User: The target is the chemotaxis protein CheW from Nocardioides.

Target sequence: MSQYCTFALDGHVFGVPVSSVQEVLRSQDLTVVPLAPDEIAGLLNLRGQIVTMLELRARLGLPPREPDAPSVNVVVKSPDGSAVSLVVDEIGDVLAPSRDAFEAPPDTVPASIRSLVTRVCKLDTHLMLLLDTERAVTSEGMS

Starting minibinder: SALWEIFNIFKAAQKYAEKGDQKKHYEFLLKEIRQMKKQYANDPKIMKNLDAIEKMLEEELKKFDQ

All the structures and binding effects discussed here come from computation, not from measurement. What does W4F+Q14Y do to the binder?

Expert: Predicted binding is essentially unchanged. In the first helix, W4 hydrogen-bonds to target E39 and lies against I40, L54, R59 and V137 through S139, whereas the smaller F4 meets S139, M142 and S143. Y14 gives up glutamine's hydrogen bonds to target Q49 and the I50 and A83 backbone, but bonds to the target's Q22 and touches V51. Gains and losses may cancel. The starting design remains the parent.

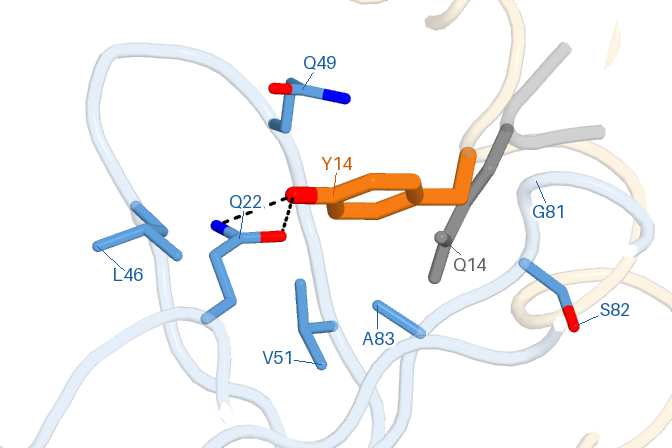
Q14Y near target Q22, Q49, V51 and A83, with the old side chain gray, the new one orange and target residues blue. Here and below, any dashes link polar atoms that lie close in one sampled model; the description keeps to bonds found in a majority of the models.

User: What about S1L+E60R?

Expert: This is a poorer predicted binder, with no reliable placement on the target. S1 has no lasting contact to lose, while E60, in the third helix, hydrogen-bonds to target N45. Reversing that charge could disrupt the bond, though either mutation may be responsible.

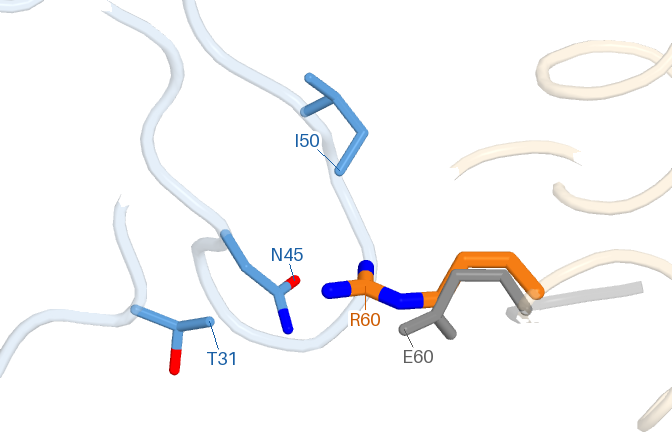
E60R beside target T31, N45 and I50.

User: And W4F+Q14P?

Expert: Predicted affinity falls, and the binding arrangement becomes uncertain. W4F is tolerated alongside Y14, so suspicion rests on P14. Proline cannot make glutamine's side-chain hydrogen bonds and tends to distort a helix.

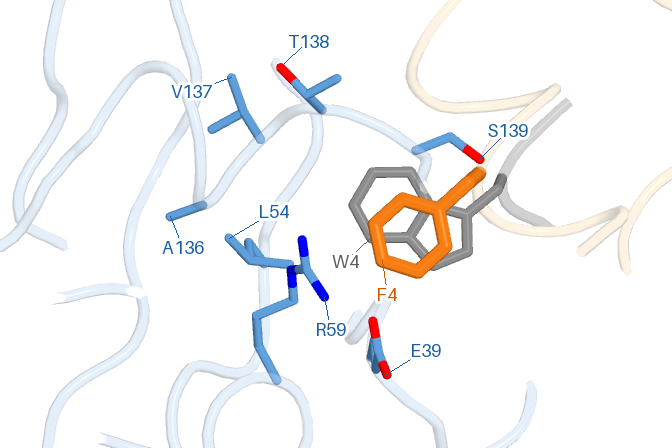
W4F among target E39, L54, R59 and V137.

User: How does Q14H fare?

Expert: Predicted binding holds about level. Histidine trades the bonds to target Q49, I50 and A83 for one to the D80 backbone, and rests against G81 and S82. Binder Q22 and E60 also lose their hydrogen bonds, so those original polar links appear dispensable. The parent stays.

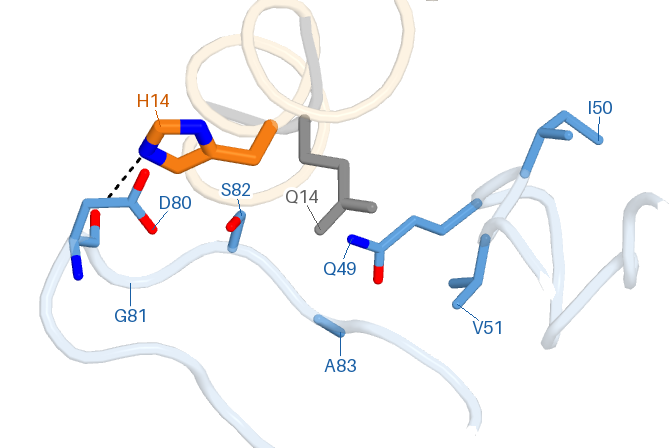
Q14H near target Q49, D80, G81 and S82.

User: What happens with E18N?

Expert: There is no clear change in predicted affinity. E18, in the first helix, only grazes target G81, while asparagine hydrogen-bonds to its backbone. Elsewhere, binder H25 gains a bond to the target's I50 backbone, Q22 switches from G48 to R47, and E60 releases N45. The reshuffling does not displace the parent.

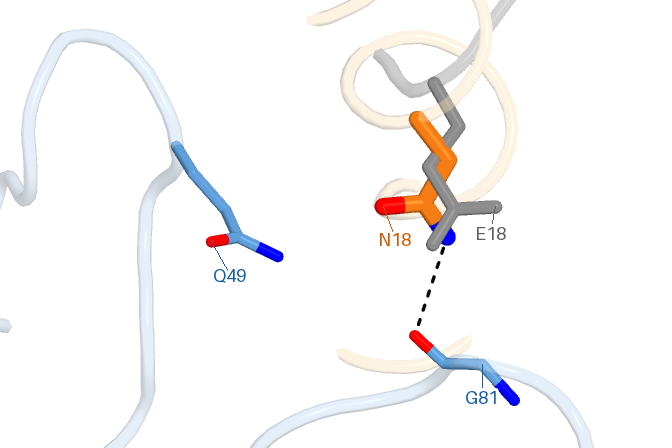
E18N beside target Q49 and G81.

User: What does F7V+Q14H do?

Expert: It is predicted to boost binding and becomes the parent. In the first helix, F7 contacts target I40, T52, V84 and V137, and valine keeps only I40. Its neighbors take up the rest: binder F10 reaches T52, and K11 meets V84 and hydrogen-bonds to the V137 backbone. H14 again bonds to the D80 backbone. Since Q14H alone is neutral, F7V appears to make the difference, at least alongside H14, perhaps by letting the helix settle more comfortably.

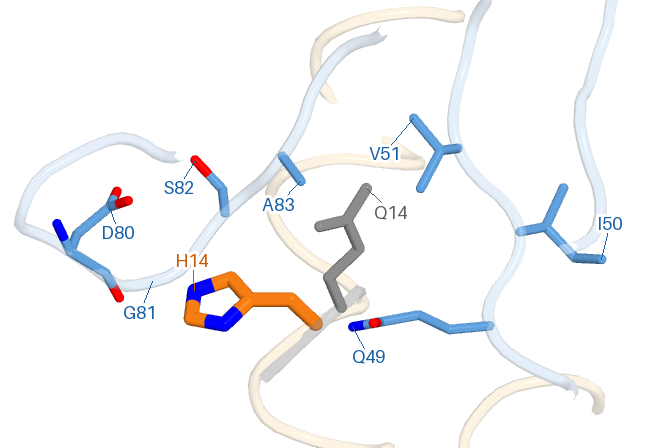
Q14H with target D80, G81, S82 and A83.

User: How about L3M+I6T on this parent?

Expert: Predicted binding is sharply reduced, and no dependable complex emerges. L3 and I6, early in the first helix, merely brush target I40 and T52 respectively, so direct contacts explain little. Threonine is more polar than isoleucine and less suited to a helix, which might unsettle the binder, but the two effects cannot be separated.

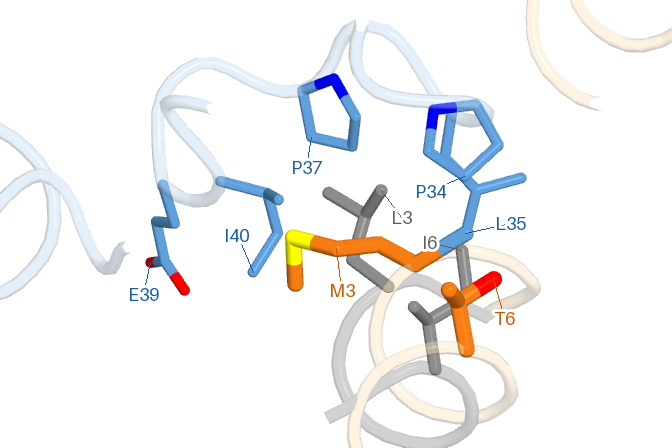
L3M+I6T near target L35, P37, E39 and I40.

User: And A17G?

Expert: Predicted affinity falls steeply, leaving the binder's position unresolved. A17 has only a glancing contact with target Q49. Alanine favors a helix and glycine loosens one, so the cost may lie in the stability of the first helix at this spot.

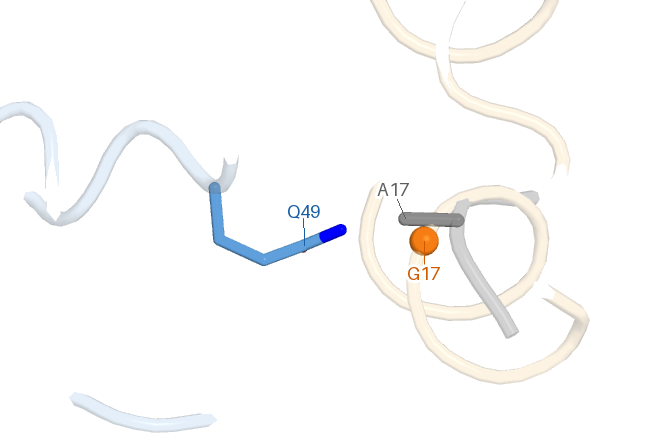
A17G beside target Q49.

User: What comes of Y26F+M56R?

Expert: It is a much poorer predicted binder, without a trustworthy bound structure. Y26, in the second helix, hydrogen-bonds to the target's G48 backbone and leans on I50. M56, in the third, covers V33 and I50. Phenylalanine lacks the hydroxyl for that bond, and arginine brings charge to a nonpolar patch. Either could account for the loss.

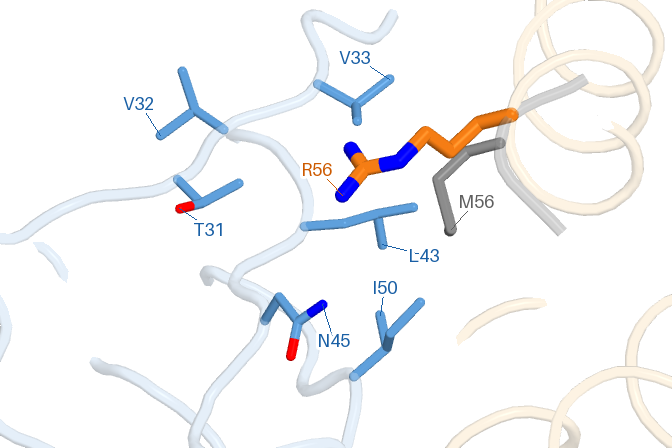
M56R near target V33, L43, N45 and I50.

User: What about W4F+N49Q?

Expert: The pair is predicted to diminish binding. F4 loses tryptophan's contacts with target E39, L54, R59, V137 and T138, keeping S139 and adding M142. In the third helix, N49 lies against target L35 and hydrogen-bonds to the A36 backbone, whereas the longer glutamine only skims that loop. Binder K11 and Q22 lose their backbone partners too. W4F is tolerated in the first design, so N49Q or the changed background may matter.

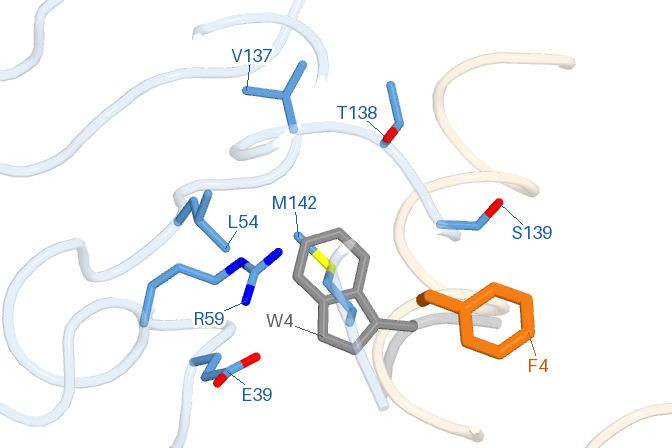
W4F with target L54, R59, V137, S139 and M142.

User: How does K45L turn out?

Expert: Predicted binding hardly moves. K45, in the third helix, just reaches target P37, and leucine finds no steady partner. The position seems peripheral, and the parent keeps its lysine.

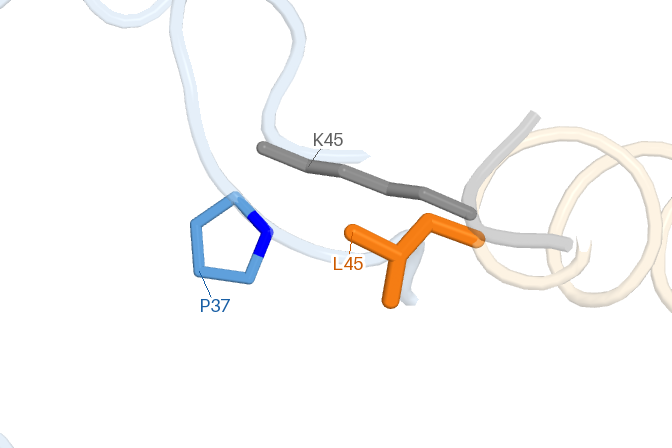
K45L beside target P37.

User: And K11P+I53R?

Expert: Predicted binding is greatly reduced, with no convincing fit to the target. K11 lies along target S82 and V84 and hydrogen-bonds to the V137 backbone, while I53, in the third helix, sits against L35 and L43. Proline may kink the first helix, and arginine is a poor match for those leucines. Both are plausible causes.

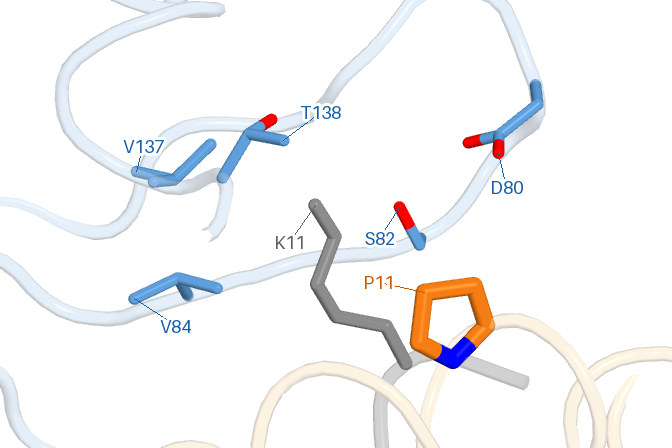
K11P near target S82, V84 and V137, with the variant laid onto the parent's pose.

User: What does Q22P+H25A do?

Expert: Predicted affinity drops a long way, and the binding mode is left undefined. Both residues belong to the second helix. Q22 hydrogen-bonds to the target's R47 backbone and touches G48, and H25 rests on Q49. Proline may alter the start of the helix, while alanine removes the ring that meets Q49. The design does not show which matters more.

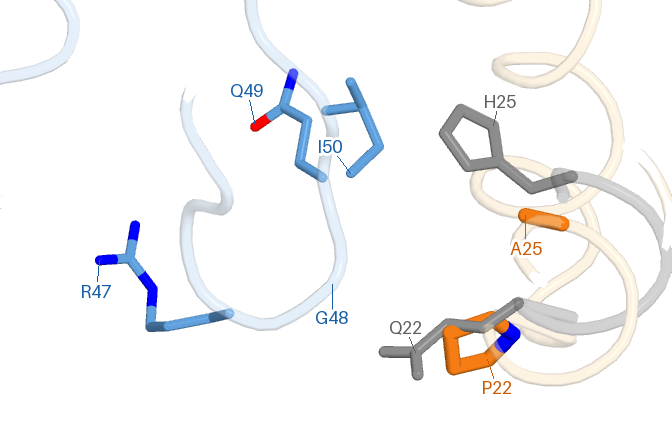
Q22P+H25A along target R47, G48, Q49 and I50.

User: How about H14G+N49H?

Expert: Predicted binding is improved, making this the new parent. G14 loses histidine's bond to the target's D80 backbone and only faintly contacts Q49 and G81. H49 stays against target L35 but drops the bond to A36. These contacts do not explain the gain. Glycine might relieve crowding, or the histidine ring might suit L35, but neither mutation appears alone.

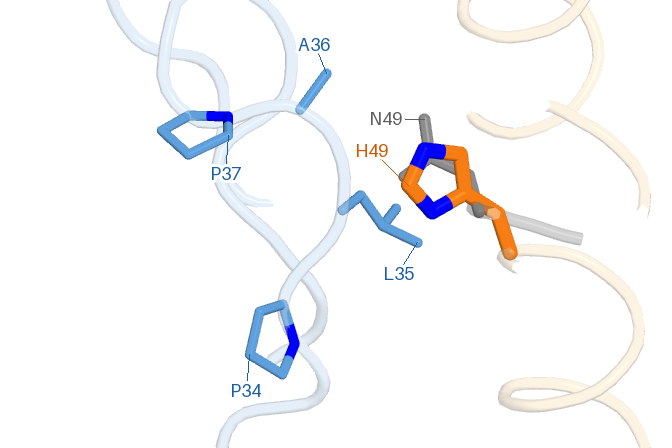
N49H beside target P34, L35, A36 and P37.

User: What happens with F10M+H25N?

Expert: This design is predicted to diminish binding substantially. F10 spans target L43, I50 and T52, and methionine no longer reaches T52. H25 lies against target Q49 and hydrogen-bonds to the I50 backbone, while asparagine bonds to the G48 backbone instead. Replacing either ring with a slimmer side chain could loosen the fit.

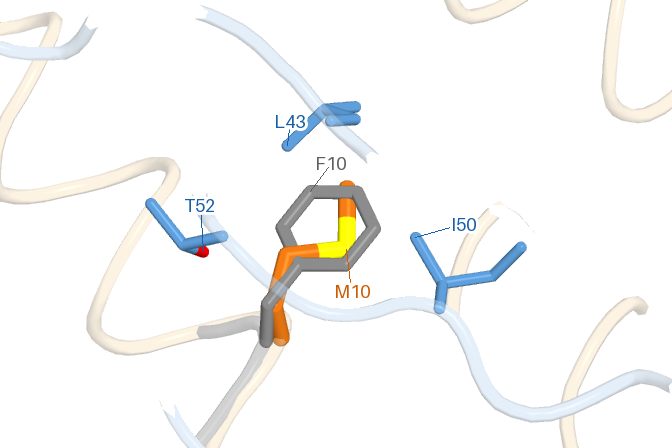
F10M against target L43, I50 and T52.

User: And E18N on the current parent?

Expert: Here predicted affinity falls, although the same mutation is neutral in the starting design. Glutamate and asparagine both touch target G81, so the contacts offer no clear reason. The effect seems to depend on the surrounding binder residues, and E18 stays.

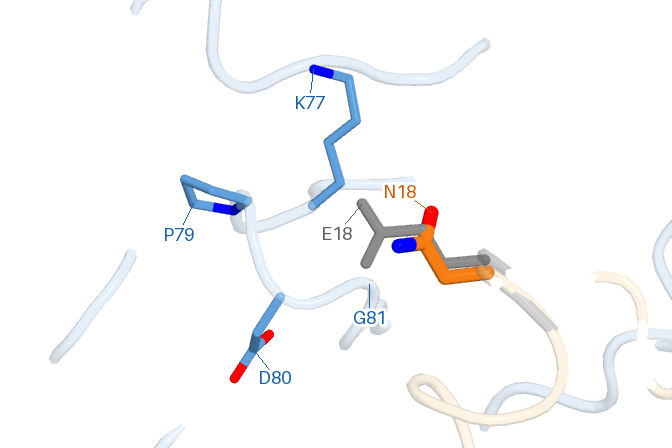
E18N near target K77, P79, D80 and G81.

User: What about Q22M?

Expert: It is a better predicted binder and takes over as the parent. Methionine gives up glutamine's hydrogen bond to the target's R47 backbone but stays against G48. Glycine leaves its backbone exposed, and a flexible, nonpolar side chain may cover that surface well without the cost of stripping water from an amide.

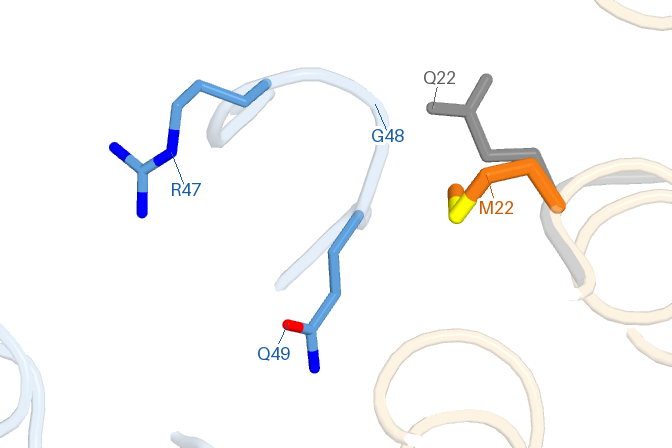
Q22M beside target R47, G48 and Q49.

User: Which design comes out best overall?

Expert: The one carrying F7V+Q14G+Q22M+N49H, with position 14 reaching glycine by way of histidine. It is a far better predicted binder than the starting design, and its interface is modelled with confidence.

Final sequence: SALWEIVNIFKAAGKYAEKGDMKKHYEFLLKEIRQMKKQYANDPKIMKHLDAIEKMLEEELKKFDQ

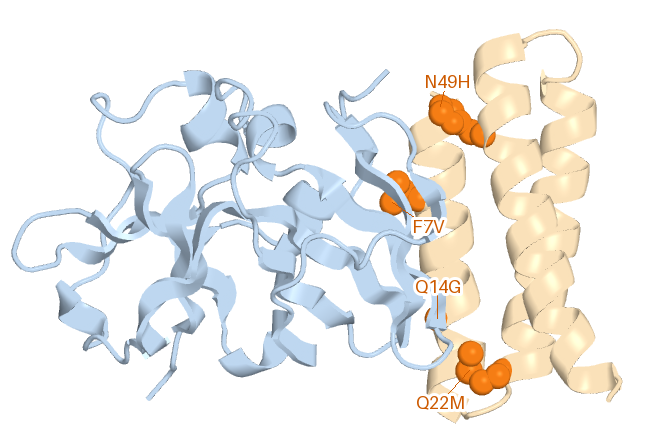
The whole final complex, with the target pale blue, the binder pale orange and side chains that differ from the start as orange spheres.

User: So what does this target want from a binder?

Expert: The predictions favor nonpolar coverage of the target's strands. Binder F10, I53 and M56 together cover target V33, L35, L43, I50 and T52. At position 7, a compact valine against I40 and T52 is favored over phenylalanine, at least with position 14 also changed. Tryptophan at position 4 keeps a broad contact with target L54, R59 and V137, although phenylalanine is tolerated in one setting.

Around that center, the favored hydrogen bonds go to the target's backbone: binder K11 to V137, E18 to G81, H25 to I50 and Y26 to G48. More hydrogen bonds are not automatically better, since methionine is preferred at position 22, and G14 with H49 improves predicted binding while shedding such bonds.

The predictions argue against glycine at position 17 and, on the final scaffold, asparagine at 18. Less certainly, because these mutations come in pairs, they disfavor proline in the contacting helices, arginine at 53, 56 or 60, a polar residue at 6, and losing the rings at 10 and 25 or the hydroxyl at 26.